Side-chain chemistry between a nanobody and a Rieske protein

How does a protein grip a surface on which acidic and oily side chains lie side by side? A carboxylate gives up its water reluctantly unless something replaces it, while a nonpolar group is usually better off covered. That was the problem posed by a site, made mostly of loops, on a Rieske 2Fe-2S domain-containing protein from Oceanospirillales. Every structure and change in binding here was computed, and none was confirmed by measurement.

The target sequence was: MAHWHDVNVNLAPGEHTVLTLGDFSILLVNADGHVYAVENICPHDGGELDGGAIEDTTVTCPRHGACFSLKNGAVLKPPAFEDIGSFAVRSHDGRLQVYDEPKKP

The starting binder, a nanobody of 120 residues, was: QVQLVESGGGLVQAGGSLRLSCAASGSISGIRFMGWYRQAPGKQRELVAAIRSGGETIYGDFVKGRFTISRGNAKNTVYLQMNSLSVEDTAVYYCAALQRYRTGGLRLYWGQGTQVTVSS

Co-folded model of the target and the binder:
């Protein structure tokens, strides 16, 4: 059953962290005051996206330079050719929350 | 879990051909693509070819039209026809499958690898 989960960290603009929810590793990024959540996996090689460059609303895989949208997980640059999952994020009673199921495409 | 079993590797003379096969089994629903990667000693693993669930094919730049990926009638087997092989193609070739589970996320599965050795 899908739920909203509290994120128990403060995430200032420009900061990022990795969150584990069930079977997901989630990269959580505060980009210009908006918090985005995407799968912490590069579909090119199965490795983590954490540690990659974050510019505007994109993350770049640190190993081979595949790029993904933080907004919706869409693949933007090779060598990856599949989207990653994205997760809904909200502020509820002053608490940041992430939905534990990926958004449907 | 997805299990991947490769076959067809071996030793071949430069200019020759090989055909690799990979069969997927287990919980195979939600596979986004199947394909082949290779890794030569001291190099990073690199995409050779992939076929997406909708039939689109993707090739690494080094393939230069020499290799063709195809899918079997049952859709859980992929083949890599490798023509005009050269010494630079010597590597371990890995079958890979990317799966999106309904309640989970992306998982990239790998076969055990099959050695392709091209002699001059």
């Amino acid at each position: 059953m899908a739920h909203w989960h509290d994120v128990n960290v403060n995430l200032a603009p420009g900061e990022h962290t990795v969150l584990t929810l069930g079977d997901f590793s989630i990269l959580l990024v505060n980009a210009d005051g908006h918090v985005y959540a995407v799968e912490n996996i590069c579909p090119h090689d199965g490795g983590e996206l954490d540690g990659g460059a974050i510019e505007d609303t994109t993350v770049t895989c640190p190993r081979h330079g595949a790029c993904f949208s933080l907004k919706n997980g869409a693949v933007l640059k090779p060598p990856a050719f599949e989207d990653i999952g994205s997760f809904a994020v909200r502020s509820h009673d002053g608490r940041l929350q992430v939905y534990d199921e990926p958004k449907k495409p | 879990q997805v299990q991947l079993v490769e076959s067809g590797g071996g030793l071949v003379q430069a200019g020759g051909s090989l055909r690799l096969s990979c069969a997927a089994s287990g919980s195979i629903s939600g596979i986004r693509f199947m394909g082949w990667y290779r890794q030569a000693p001291g190099k990073q693993r690199e995409l050779v070819a992939a076929i997406r669930s909708g039939g689109e094919t993707i090739y690494g730049d080094f393939v230069k039209g020499r290799f063709t990926i195809s899918r079997g009638n049952a859709k859980n087997t992929v083949y890599l026809q490798m023509n005009s092989l050269s010494v630079e193609d010597t590597a371990v070739y890995y079958c890979a499958a990317l799966q999106r589970y309904r309640t989970g996320g992306l998982r990239l599965y790998w076969g055990q690898g099959t050695q392709v050795t091209v002699s001059s």

Numbering runs sequentially along each chain rather than by an antibody scheme, and CDR1, CDR2 and CDR3 are the binder's variable loops. Each variant was built from the best design so far, the incumbent, and compared with it.

Trial 1 changed isoleucine 58 to histidine in CDR2, where the isoleucine rested against the target's Phe81. With this substitution, predicted affinity climbed steeply, and the variant became the incumbent. The histidine also lay against Phe81, while hydrogen bonds elsewhere, to the target's His64 and Asp23, disappeared. A flat ring may have suited its aromatic neighbor, but the contacts did not explain so large a gain.

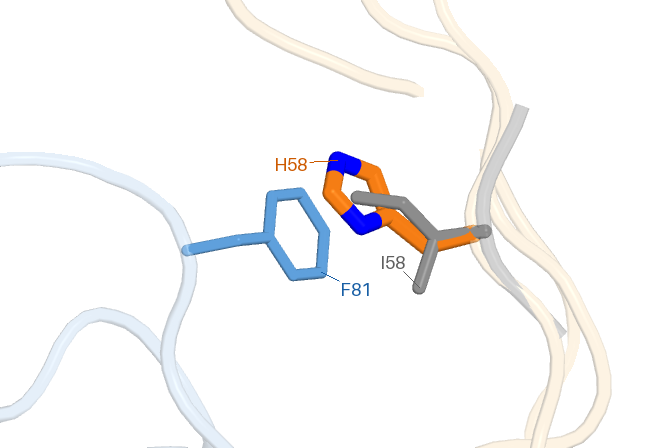
Isoleucine 58 to histidine beside Phe81, with the old side chain in gray, the new one in orange and the target in blue. The close-ups each come from a single predicted structure, whose polar contacts are dashed; only those that persist from model to model count as bonds in the text.

Trial 2 changed arginine 100 to lysine in CDR3, at a salt bridge to the target's Glu39. Taken on its own, the substitution was predicted to disfavor binding strongly, and the incumbent stayed. The lysine found no lasting partner on the target. Both residues are positive, so the difference probably lay in arginine's longer reach and its broad array of hydrogen bond donors.

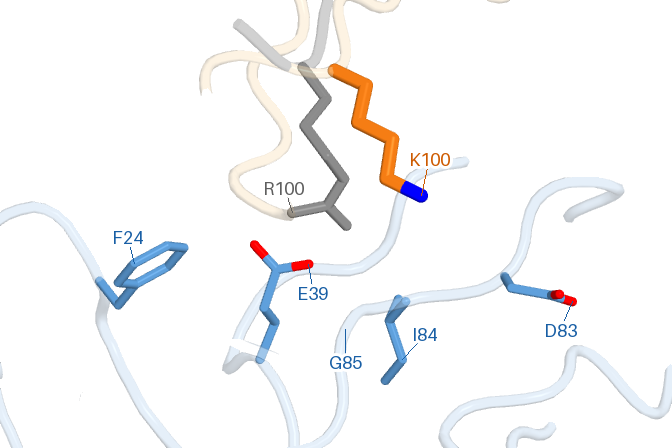
Arginine 100 to lysine, with the target's Phe24, Glu39, Asp83 and Ile84.

Trial 3 combined alanine 50 to phenylalanine in CDR2 with glycine 104 to arginine and leucine 108 to tyrosine in CDR3. On the target, the alanine touched Phe81, the glycine grazed Phe24, and the leucine covered Asp45 and Gly46. In the model, the set appeared highly detrimental to binding, and it was dropped. The first two positions kept their partners, and the tyrosine added packing and a backbone hydrogen bond at the target's His44. However, the binder's Phe33 left Phe81, and its Arg100 left Glu39. Those losses may have outweighed the new contacts, though no single substitution could be blamed.

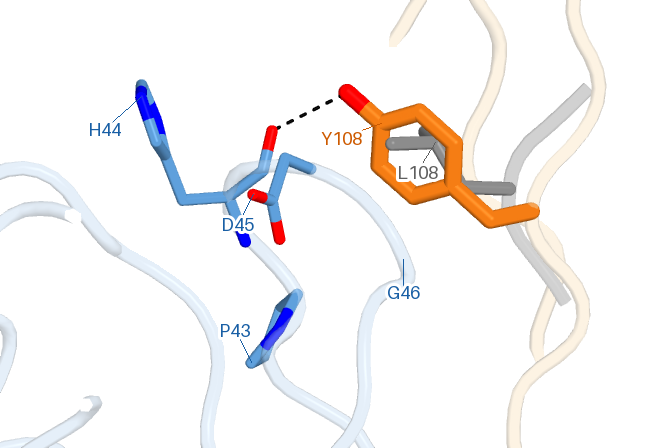
Leucine 108 to tyrosine, with the target's Pro43, His44, Asp45 and Gly46.

Trial 4 changed glycine 105 to alanine in CDR3, where the glycine only brushed the target's Phe24 and Glu39. For predicted binding, this was beneficial, and the alanine joined His58 in the incumbent. It settled against the target's Asp23 and Phe24, while the binder's Arg100 moved its salt bridge from Glu39 to Glu82. The methyl group plausibly filled a small gap, and it may also have stiffened the loop.

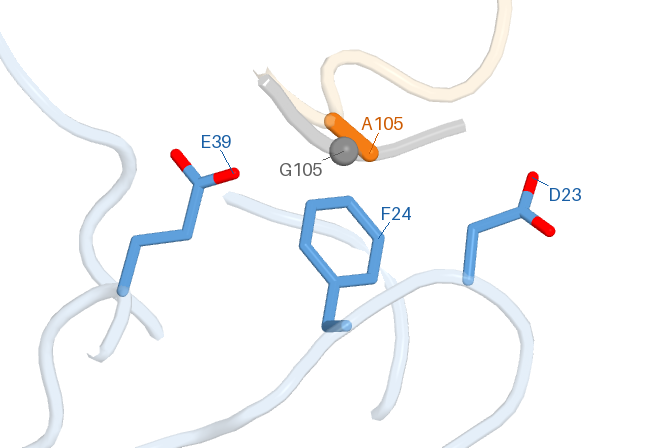
Glycine 105 to alanine, with the target's Asp23, Phe24 and Glu39.

Trial 5 changed arginine 52 to lysine in CDR2. The arginine lay on the target's Phe81 and paired with Glu82. The variant behaved computationally as a binder equivalent to the incumbent, and it was not adopted. Lysine kept both interactions and hydrogen-bonded to the backbone of Phe81. Here, unlike at position 100, either positive side chain could apparently reach the acid.

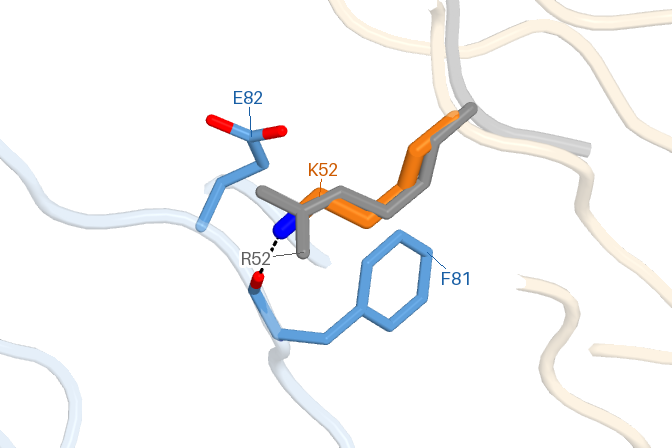
Arginine 52 to lysine, with the target's Phe81 and Glu82.

Trial 6 changed alanine 105 to leucine, at the contact with the target's Asp23 and Phe24. With leucine in place, computed affinity fell, so alanine stayed. The leucine touched the same residues, but the binder's Tyr101 and Thr103 lost their hold on Asp23. The larger side chain may have pushed the neighboring stretch of loop away.

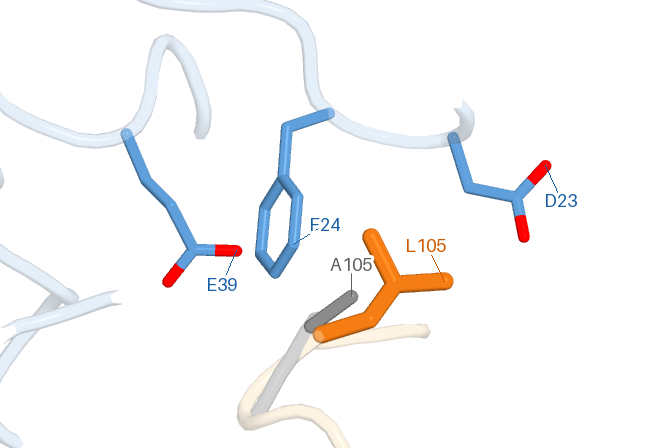
Alanine 105 to leucine, with the target's Asp23, Phe24 and Glu39.

Trial 7 changed phenylalanine 33 to isoleucine in CDR1, where the ring met the target's Phe81. By itself, this appeared to disfavor binding in the model, and it was set aside. Isoleucine still reached Phe81, but the binder's Ala50 and Arg52 stopped packing there as its Leu47 moved in. A branched side chain may have supported this cluster less well than a flat ring.

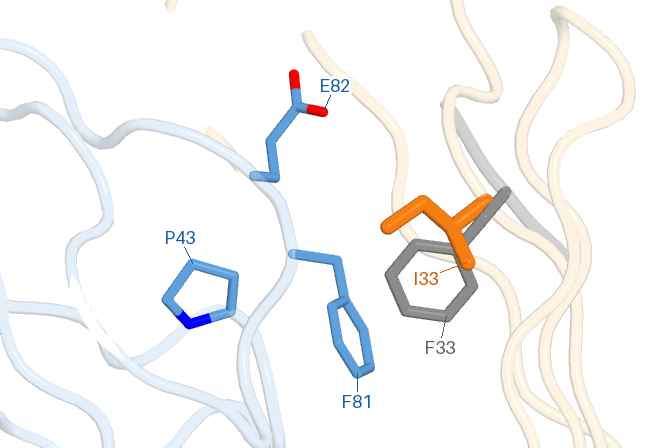
Phenylalanine 33 to isoleucine, with the target's Pro43, Phe81 and Glu82.

Trial 8 combined histidine 58 to leucine with leucine 106 to histidine and arginine 107 to tyrosine, the latter two in CDR3. The original histidine touched the target's Phe81, the leucine nestled among Glu39, Ile41 and Ile84, and the arginine hydrogen-bonded to the backbone of Asp23. The combination appeared severely detrimental to predicted binding and was not kept. The binder shifted on the target, its Leu58 now meeting His44 and Asp45. Its His106 gained hydrogen bonds to Glu39 and Glu82 but lost Ile84, and its Tyr107 leaned on Asp23. The new bonds seemingly could not repay the disturbed packing, although the individual effects were inseparable.

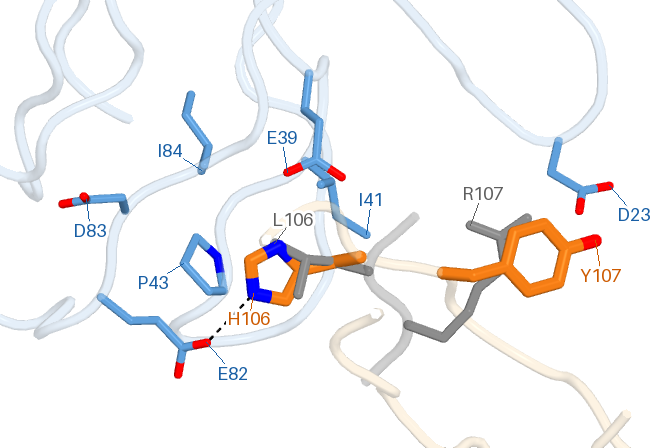
Leucine 106 to histidine and arginine 107 to tyrosine, with target residues including Asp23, Glu39, Ile41, Glu82 and Ile84.

Trial 9 combined histidine 58 to isoleucine, threonine 103 to arginine and leucine 108 to phenylalanine. The histidine lay on the target's Phe81, the threonine, in CDR3, hydrogen-bonded to Asp23 and touched Phe24, and the leucine covered Asp45 and Gly46. For binding to the target, the set was predicted to be beneficial, and all three were carried forward. The binder's Ile58 kept the Phe81 contact. Its Arg103 stayed on Phe24 and reached Asp100 with a salt bridge and a backbone hydrogen bond, while its Phe108 spread across the target loop from Pro43 to Gly46. Both charge pairing and broader packing could have helped, but neither was isolated, nor was the return to isoleucine.

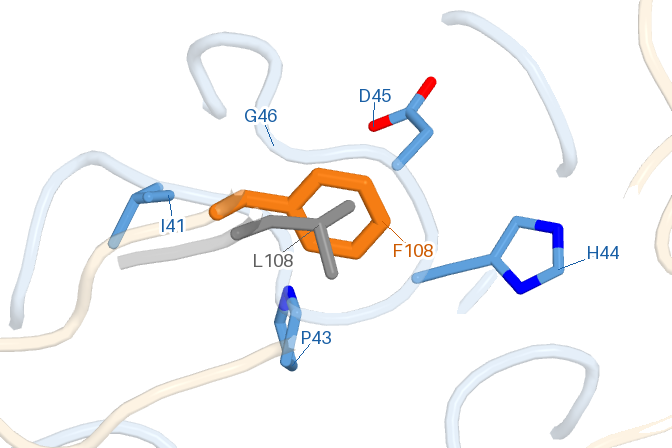
Leucine 108 to phenylalanine, with the target's Ile41 and Pro43 through Gly46.

Trial 10 changed phenylalanine 33 to tyrosine, at a ring that now touched the target's Phe81 and Glu82. The modelled variant behaved much like the incumbent, which stayed. Tyrosine preserved the packing and hydrogen-bonded to the target backbone at Pro43 and His44. Those bonds perhaps only repaid the cost of taking the hydroxyl out of water.

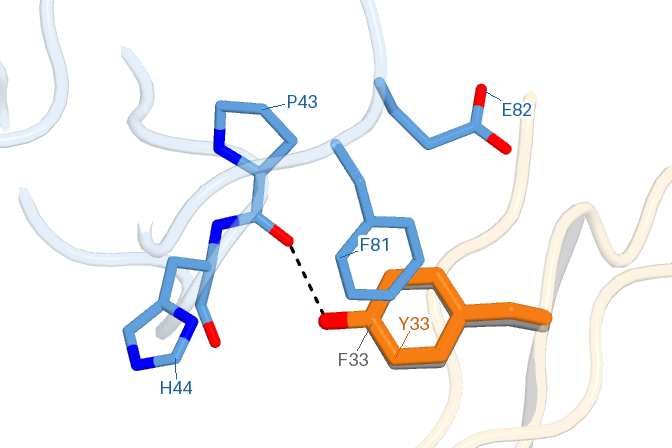
Phenylalanine 33 to tyrosine, with the target's Pro43, His44, Phe81 and Glu82.

Trial 11 changed arginine 32 to histidine in CDR1. The arginine lay along the target's Glu82 and formed a salt bridge with it. With this substitution, predicted affinity dropped, and arginine was retained. Histidine still touched Glu82 but offered a hydrogen bond in place of the bridge. Being shorter and mostly uncharged, it was probably a poorer partner for the carboxylate.

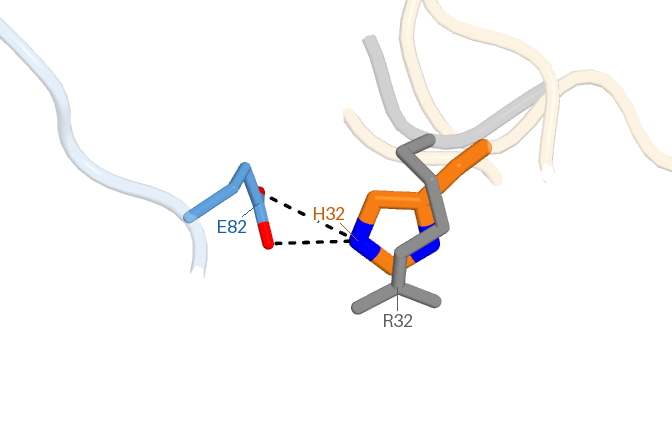
Arginine 32 to histidine, with the target's Glu82.

Trial 12 combined phenylalanine 33 to tryptophan, arginine 103 to glycine and phenylalanine 108 to glutamate. On the target, the first touched Phe81 and Glu82, the second Phe24 and Asp100, and the third the loop from Pro43 to Gly46. Taken together, these were predicted to disfavor binding heavily, and the incumbent stood. The variant could not be placed reliably on the target, so its contacts were unknown. Removing a salt bridge and putting an acid near the target's Asp45 were plausible liabilities, but that remained conjecture.

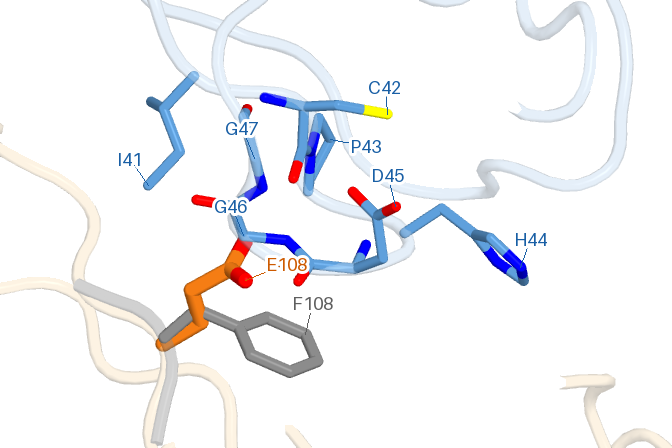
Phenylalanine 108 to glutamate, laid onto the earlier design's pose, with the target's Ile41 through Gly47.

Trial 13 changed tyrosine 101 to tryptophan in CDR3, where the tyrosine leaned on the target's Asp23. The substitution appeared inconsequential for computed binding, and tyrosine stayed. Tryptophan only skimmed Asp23, and the binder's Arg107 lost its salt bridge there. Those particular contacts may have contributed little.

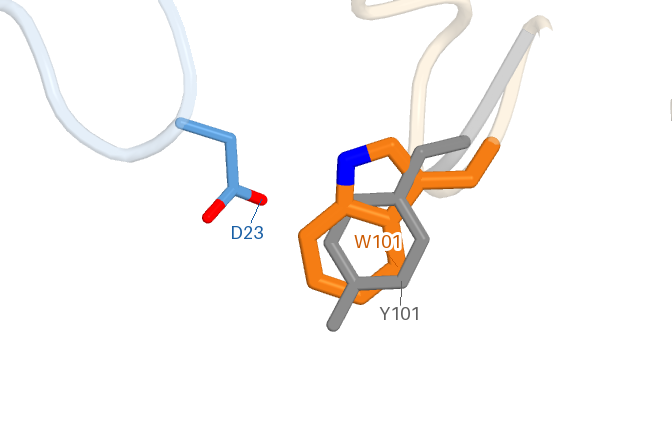
Tyrosine 101 to tryptophan, with the target's Asp23.

Trial 14 changed phenylalanine 33 to aspartate, at the contact with the target's Phe81 and Glu82. For predicted binding, this was very harmful, and it was rejected. Aspartate lost Phe81 and brought a negative charge close to Glu82. Repulsion probably compounded the loss of the ring.

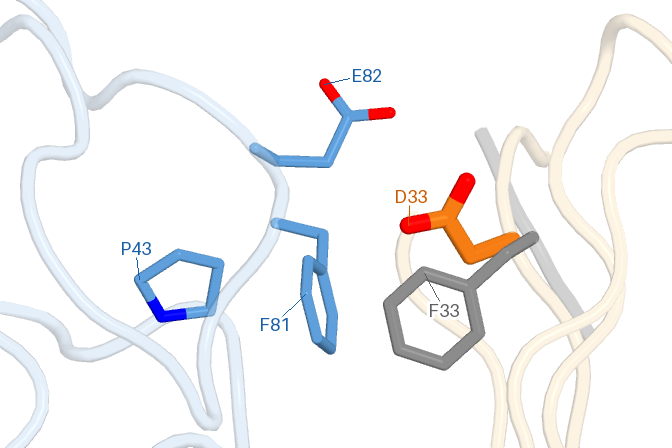
Phenylalanine 33 to aspartate, with the target's Pro43, Phe81 and Glu82.

Trial 15 combined phenylalanine 33 to tryptophan, arginine 102 to histidine and leucine 106 to glutamine. The phenylalanine touched the target's Phe81 and Glu82, the arginine, in CDR3, paired with Asp23, and the leucine sat among Glu39, Ile41 and Ile84. The variant behaved in the model as a badly compromised binder and was discarded. Tryptophan kept only Phe81, and histidine held no stable contact. Glutamine hydrogen-bonded to Glu39 and the backbone of Ile41 but traded Ile84 for Pro43. That echoed trial 8 and suggested a nonpolar preference at position 106, though neither trial isolated it.

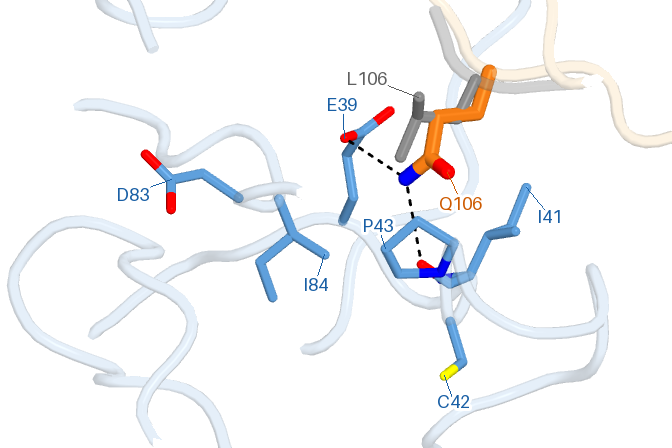
Leucine 106 to glutamine, with target residues including Glu39, Ile41, Pro43 and Ile84.

Trial 16 combined arginine 32 to asparagine, phenylalanine 33 to isoleucine and alanine 105 to glycine. The arginine paired with the target's Glu82, the phenylalanine touched Phe81 and Glu82, and the alanine met Asp23 and Phe24. With these substitutions, predicted affinity plunged, and the incumbent remained. Isoleucine kept both partners, but asparagine and glycine scarcely reached the target, and neighboring CDR3 residues let go of Asp23 and Phe24. Earlier single substitutions had shown all three positions to be sensitive, so several losses probably added up.

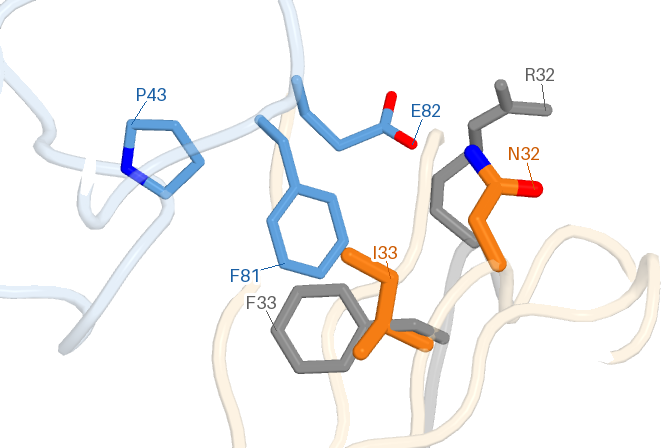
Phenylalanine 33 to isoleucine and arginine 32 to asparagine, with the target's Pro43, Phe81 and Glu82.

The best design overall came from trial 9. It differed from the start by threonine 103 to arginine, glycine 105 to alanine and leucine 108 to phenylalanine. Its interface was modelled with confidence, and it was predicted to bind far better than the starting nanobody.

Its sequence was: QVQLVESGGGLVQAGGSLRLSCAASGSISGIRFMGWYRQAPGKQRELVAAIRSGGETIYGDFVKGRFTISRGNAKNTVYLQMNSLSVEDTAVYYCAALQRYRRGALRFYWGQGTQVTVSS

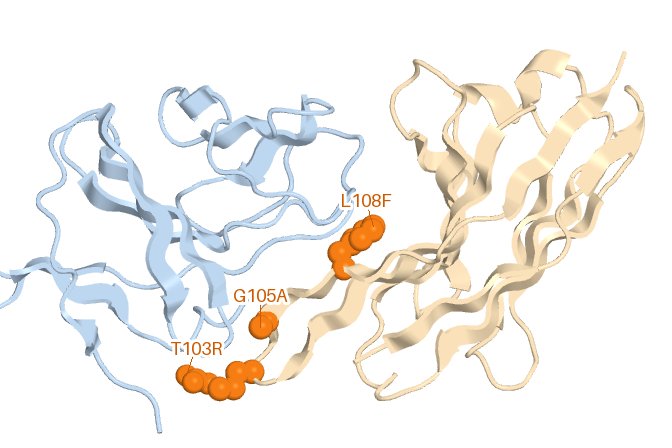
The whole final complex, with the target in pale blue, the binder in pale orange and the side chains that differ from the start as orange spheres.

So what did this target want? The predictions favored positive binder side chains that could reach its acids: arginine at 32 for Glu82, arginine at 100 for Glu39 or Glu82, and either arginine or lysine at 52. Arginine at 103, facing the target's Asp100, had support only as part of a combination.

They also favored closely fitted packing. That meant phenylalanine or tyrosine at binder position 33 against the target's Phe81, and a small alanine at 105 against Asp23 and Phe24. Histidine at 58 was strongly favored when tested alone, although the best design carried isoleucine. Less directly, they supported leucine at 106 against the target's Ile41 and Ile84, and phenylalanine at 108 over the loop from Pro43 to Gly46. They argued against aspartate or isoleucine at 33, histidine at 32, lysine at 100, glycine or leucine at 105, and the assumption that an extra hydrogen bond must improve binding.